# Substitutions at the interface between a nanobody and a DUF4176 protein

The target is a DUF4176 domain-containing protein, possibly represented here by a single domain.

Target sequence: MNVLPIGSVVRLKNGDVKLMILNRAPLYNKNGIIGYFDYSACIYPTGKVEEQVYFFNHENIEEIYFEGYIDEEEELFQKQYQLKMKDIPYERFKIEVSVK

Starting nanobody (VHH): QVQLVESGGGLVQPGGSLRLSCAASGFSLSADSGIQMGWFRQAPGQGLEAVAAINPSGSATYYADSVKGRFTISRDNSKNTLYLQMNSLRAEDTAVYYCAALDTTARSVFDAKVYWGQGTLVTVSS

Folding the sequences together gives this model.
Amino acid sequence: MNVLPIGSVVRLKNGDVKLMILNRAPLYNKNGIIGYFDYSACIYPTGKVEEQVYFFNHENIEEIYFEGYIDEEEELFQKQYQLKMKDIPYERFKIEVSVK
Amino acid sequence: QVQLVESGGGLVQPGGSLRLSCAASGFSLSADSGIQMGWFRQAPGQGLEAVAAINPSGSATYYADSVKGRFTISRDNSKNTLYLQMNSLRAEDTAVYYCAALDTTARSVFDAKVYWGQGTLVTVSS
């Protein structure tokens, strides 16, 4: 699976706020336990305000409005990402999806 | 040199119990160390699955949904040892079980330092 570049703009399932991706495989402290999500993001277009970021996984994305900048450095990161993610010693957390 | 050595695996019948141990050497599991410990497993032909985790002090734990209520992670920092009590074992629990020492100060998976054990085989079969 290719990971979205930073700067990509997306919207989550059951949400209407646009988010801009800031990090890939960020660590997250969930009630004292460190795990990870696929992404962290800020609100588009206002940006990161203080420490307000959203954590989610690729399967939580409903729509991709814009795919961020991809150059040779991002292509190298993609390869390193795929290798690193094979042996991740952190729990991959899931967000709770509300169904109405 | 940092080492993690698992023990306690073996053959057990469905519904049975096993207790896995992970002995740490070359570093301290004291709460001050900031080391999160985890158990992971890999069934034949499958990817690695996180099973349970415990924070440095032992005050917080995490369990995969597939093992909640059946498995208990604990750590004895004075013995530098991590444990996994596995009760009500099922055939799908068959796997090689690994312990891991995890850096709690890293910001992303890419800057985290991680140490793995060699694994111990658990087979649940009648």

The site spans target strands and loops around A25, L27, I33 and I34, a helical face from F77 to M85, and a loop bearing P89, Y90 and E91. Both chains are numbered sequentially, without an antibody numbering scheme. All structures are predicted, and the outcomes are computed from their interfaces rather than measured. Each mutant is made from, and compared with, the best design so far, called the incumbent.

## CDR3 and the CDR2 rim

The CDR3 mutant L102M/F110M ranks higher than the starting design and becomes the incumbent. M102 lies against target P89 and Y90, as leucine did. M110 keeps target F77, Y81 and K84 while exchanging A25 for Q80. Nearby, binder A100 reaches target P89, V109 reaches Y90, and A112 gains a backbone hydrogen bond to K84. Flexible methionines may help CDR3 settle, although neither substitution is isolated.

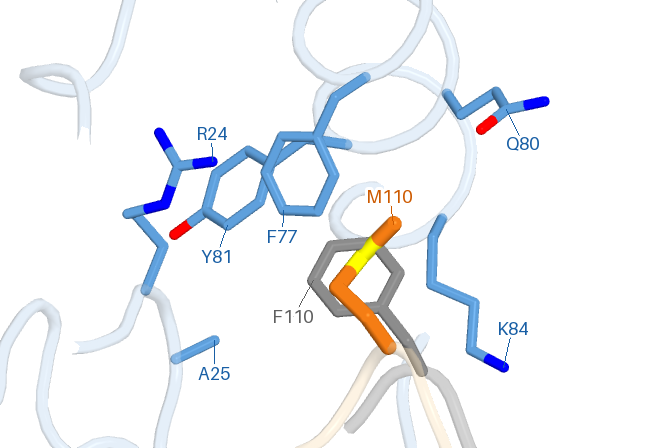
F110M beside target F77, Q80, Y81 and K84, with the old side chain gray, the new one orange and target residues blue. Only one of the repeated predictions is pictured each time, with dashes for its possible hydrogen bonds; only those that persist from model to model count as bonds in the text.

S57D, in CDR2, leaves the ranking essentially unchanged and is not retained. Neither residue touches the target consistently, which probably explains why the charge is tolerated.

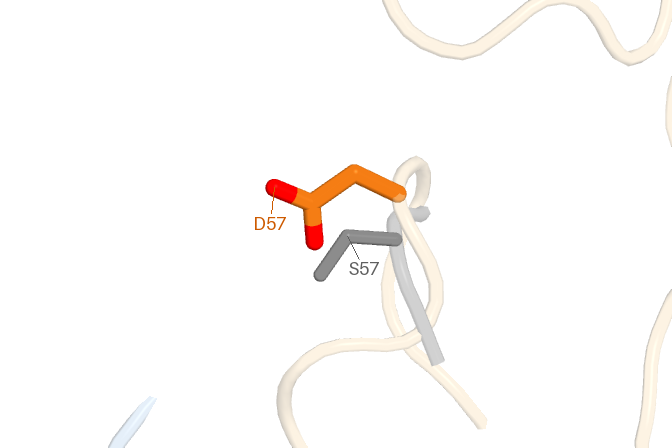
S57D, with no target residue near enough to draw.

Y62A/A112L is predicted to diminish binding greatly. In CDR2, A62 keeps target I33 but no longer reaches E91. In CDR3, L112 preserves alanine's contacts with target K84 and Y90, yet binder V109 and V114 both lose Y90. The missing E91 contact or crowding by leucine could be responsible.

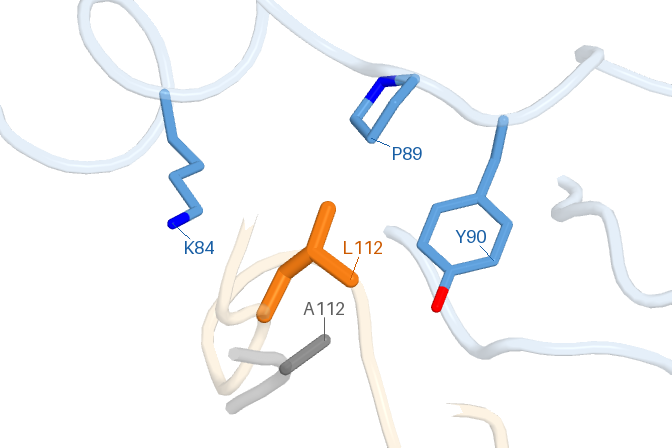
A112L beside target K84, P89 and Y90.

Pairing S57D with R107T is predicted to be harmless, without displacing the incumbent. D57 still has no steady partner. In CDR3, T107 keeps arginine's main-chain hydrogen bond with target L27, an interaction that needs no particular side chain.

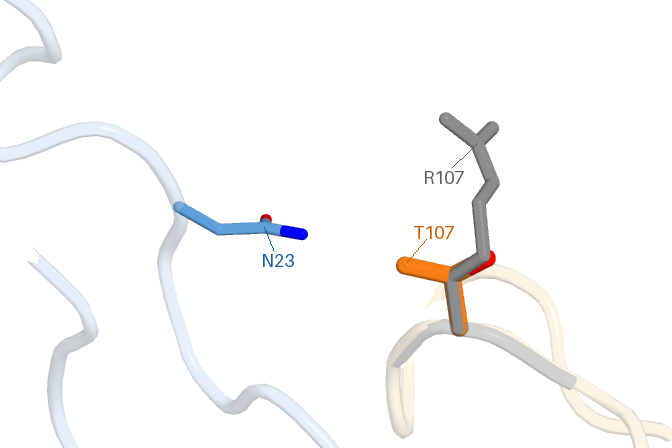
R107T near target N23.

A60T/M102D ranks far lower. The mutant cannot be placed reliably on the target, so its contacts are unknown. In the incumbent, A60 rests on target G32 and I33, and M102 on P89 and Y90. Burying aspartate against those two rings is plausibly costly, though threonine may contribute.

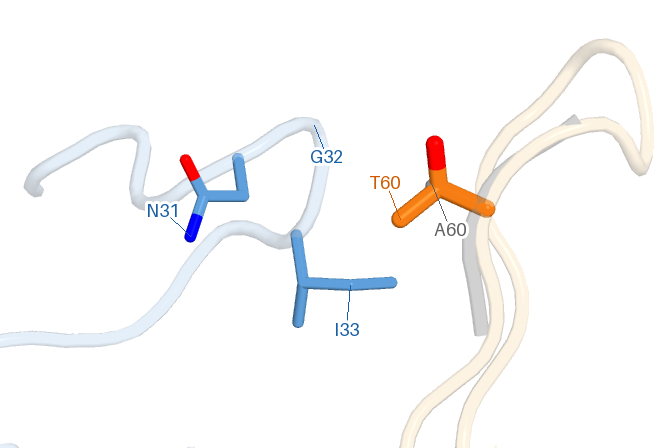
A60T overlaid on the earlier design's pose, near target N31, G32 and I33.

## Binder positions 55 and 103

Predicted binding is much weaker for N55I/D103S. In CDR2, N55 grazes target G32 and I33, whereas isoleucine grazes only G32. In CDR3, S103 retains aspartate's backbone hydrogen bond to target Y90. These small differences do not explain the drop.

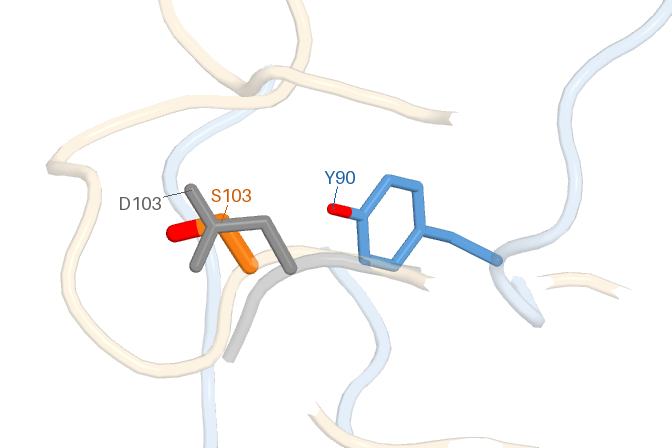
D103S beside target Y90.

Combining D103S with A112K ranks far below the incumbent. No reliable binding arrangement emerges, leaving the fate of the earlier contacts with target Y90 and K84 unknown. The new lysine might repel K84. Alternatively, since both D103S mutants fare poorly, aspartate may help shape CDR3.

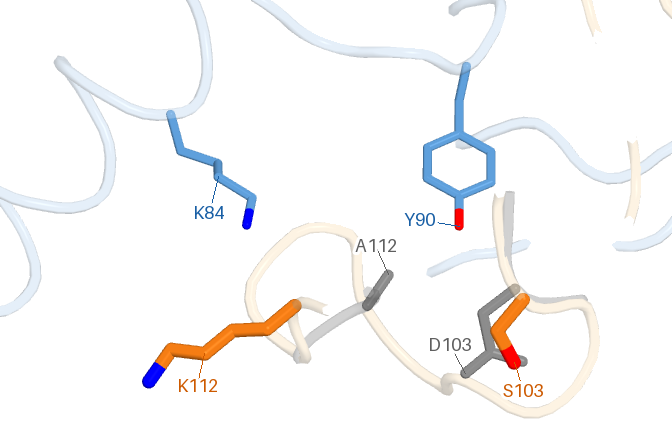
A112K and D103S with target K84 and Y90.

N55Q/V109I is predicted to be very harmful. Q55 presses on target G32, which asparagine only brushed. In CDR3, I109 keeps valine's main-chain bond with target A25 and its pocket of A25, Y36, K84, M85, I88 and Y90. Either enlarged side chain could strain the fit.

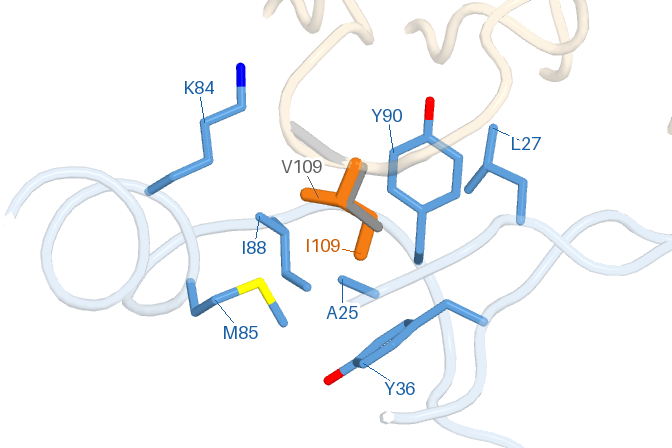
V109I among target A25, Y36, K84, M85, I88 and Y90.

N55Y alone ranks much lower. Tyrosine lies against target G32, while binder A60 loses target I33. All the bulkier residues tried at position 55 accompany large losses, suggesting limited room beside this target loop, although only this mutant isolates the position.

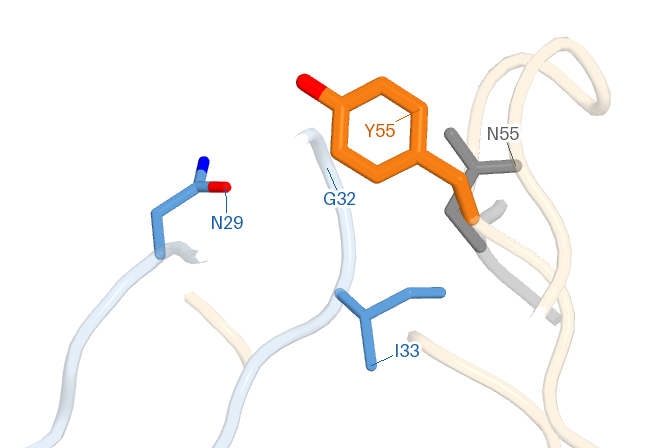
N55Y near target N29, G32 and I33.

## The target loop from P89 to F93

Y62R is predicted to boost binding, and this mutant becomes the incumbent. Arginine keeps tyrosine's packing against target I33 and E91, adds K30 and F93, and forms a salt bridge with E91. These gains appear to outweigh the nearby positive charge of target K30.

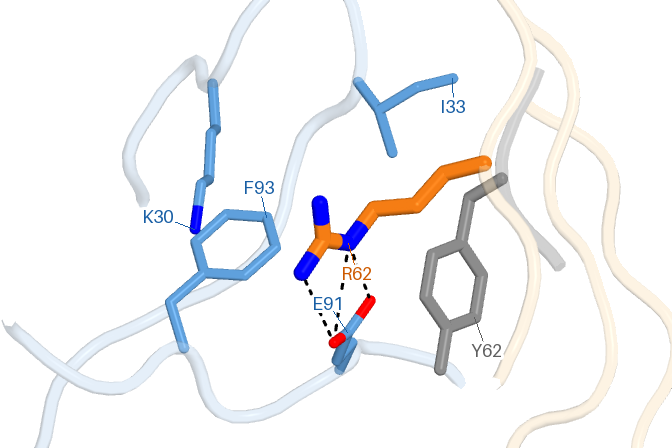
Y62R among target K30, I33, E91 and F93.

R62Y/M102W falls far lower in the ranking. Y62 touches target E91 without a salt bridge. W102 still meets target P89 and Y90, but binder A100 and V114 lose those respective contacts, and binder A53 loses target I33. The reversion surrenders an earlier gain, and the bulky indole probably adds to the cost by displacing its neighbors.

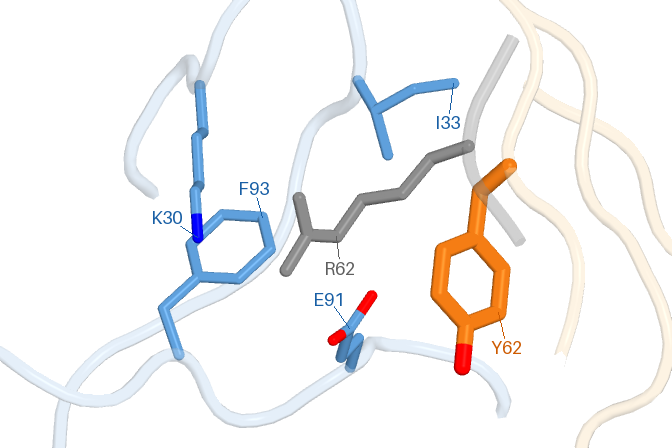
R62Y with target K30, I33, E91 and F93.

With M102K/M110W, predicted binding weakens sharply. Both positions keep their packing partners, and K102 adds a hydrogen bond to the backbone of target P89. However, binder D103, R107 and V109 lose their backbone bonds to target Y90, L27 and A25, respectively. A partly buried charge or a large ring against the helix may shift CDR3 out of alignment.

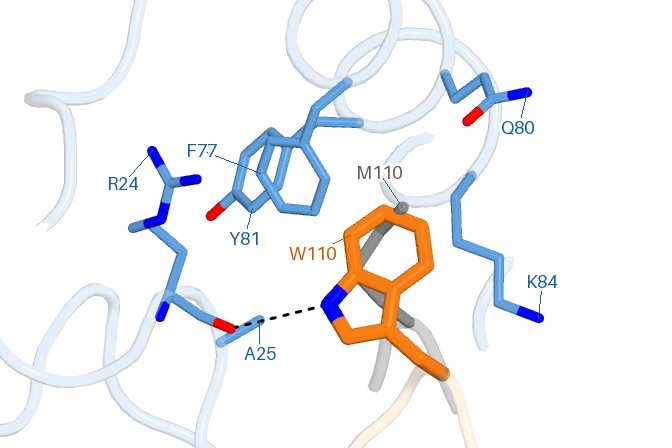
M110W beside target F77, Q80, Y81 and K84.

R62K/T105R ranks higher and is carried forward as the incumbent. K62 preserves the salt bridge with target E91, while shedding arginine's packing and its proximity to target K30. CDR3 position 105 has no consistent target contact before or after. Reduced repulsion is a plausible explanation, but an indirect contribution from R105 cannot be excluded.

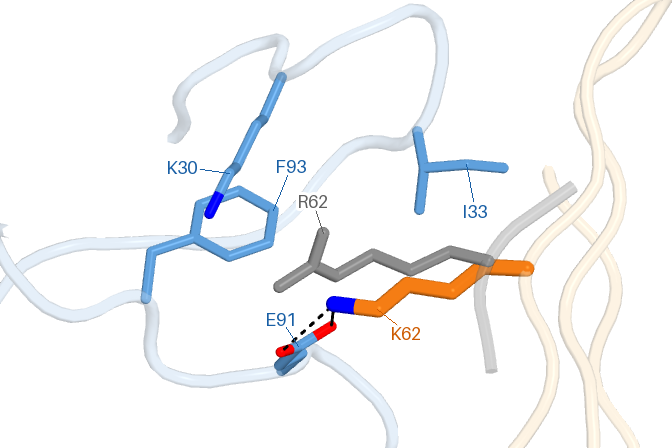
R62K near target K30, I33, E91 and F93.

Together, K62Y and M102V are predicted to be strongly harmful. Y62 exchanges the salt bridge for contact with target I33. V102 still touches target P89 and Y90, but binder V114 loses Y90 and binder Q36 loses I33. Removing the charge pair probably matters, and the shorter, branched valine may fill its space less well.

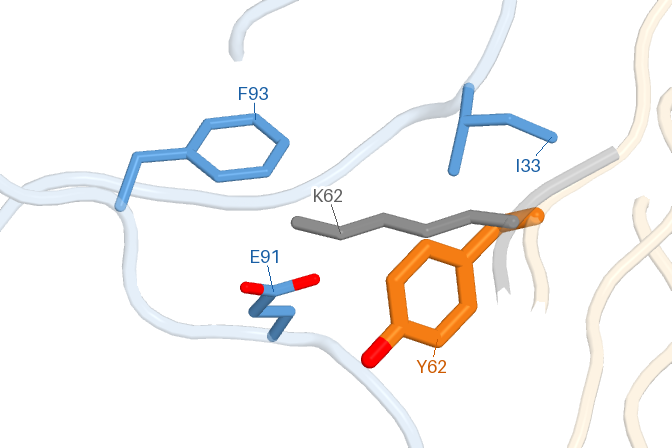
K62Y beside target I33, E91 and F93.

## The target surface from L27 to I34

T61H/T104N ranks far lower. In CDR2, histidine only skims target I33, as threonine did, and CDR3 position 104 stays against target I34. The contacts offer no clear explanation, although asparagine lacks the methyl group that may suit threonine to this nonpolar partner.

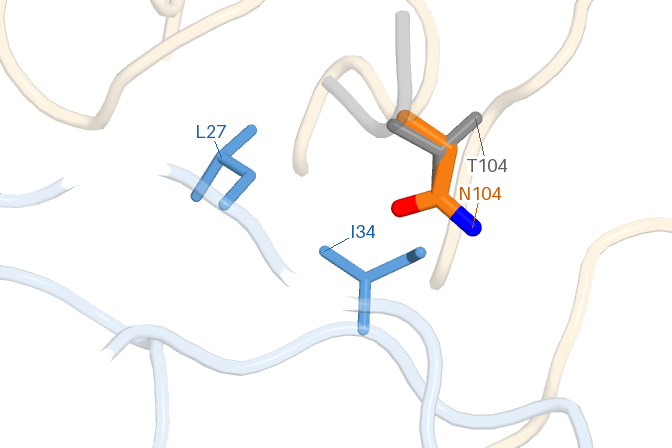
T104N near target L27 and I34.

A60D makes no appreciable difference to predicted binding, so the incumbent stands. Aspartate rests on target G32 just as alanine does, suggesting that its charge can remain exposed to solvent.

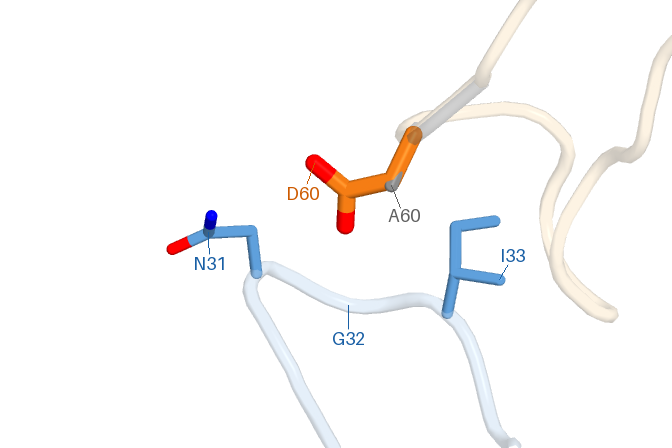
A60D beside target N31, G32 and I33.

I54D/R107Y is predicted to diminish binding substantially. CDR2 position 54 remains in marginal contact with target I33, Y107 keeps the main-chain bond with target L27, and binder A60 regains target I33. These contacts do not account for the loss. Aspartate might disturb the nanobody's internal packing, but its effect cannot be separated from tyrosine's.

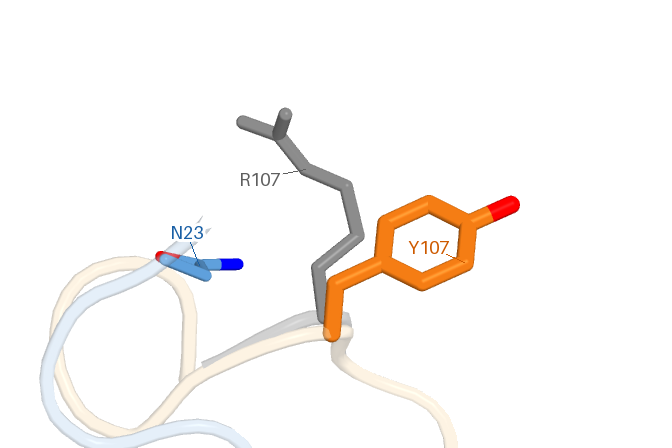
R107Y near target N23.

## The whole interface

The best design is the incumbent established by R62K/T105R. It ranks far higher than the starting nanobody, from which it differs by Y62K, L102M, T105R and F110M.

Final sequence: QVQLVESGGGLVQPGGSLRLSCAASGFSLSADSGIQMGWFRQAPGQGLEAVAAINPSGSATKYADSVKGRFTISRDNSKNTLYLQMNSLRAEDTAVYYCAAMDTRARSVMDAKVYWGQGTLVTVSS

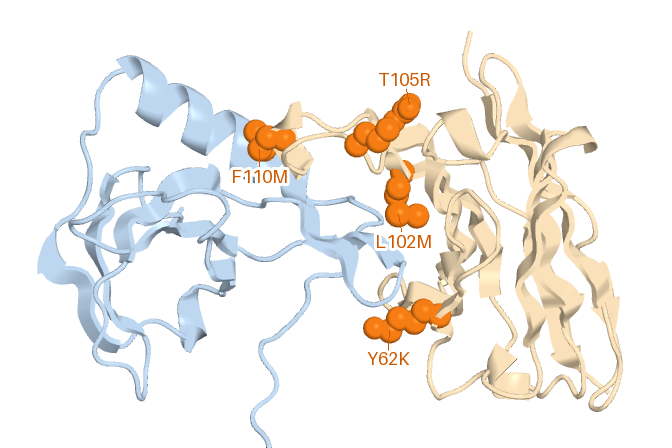
The final complex, with the target pale blue, the binder pale orange and side chains that differ from the start as orange spheres.

The predictions favor a largely nonpolar binder surface around target P89 and Y90, supplied by A100, M102, A112 and V114 with framework F40 and W116. Binder V109 fills the adjoining pocket and M110 covers the helix, with flexible methionines at 102 and 110 favored as a pair. Backbone hydrogen bonds from binder positions 103, 107, 109 and 112 anchor CDR3, while Q36, A53 and T104 cover the target's I33 and I34 patch. Position 62 is best served by a positive side chain facing target E91, with lysine preferred when accompanied by R105.

Aspartate at binder position 57 or 60 and threonine at 107 are tolerated without predicted benefit. The predictions disfavor added bulk at 55 and loss of the positive charge at 62. On the less certain evidence of paired substitutions, they also discourage charged residues, tryptophan or valine at 102, larger side chains at 109, 110 or 112, and replacement of I54, D103 or T104.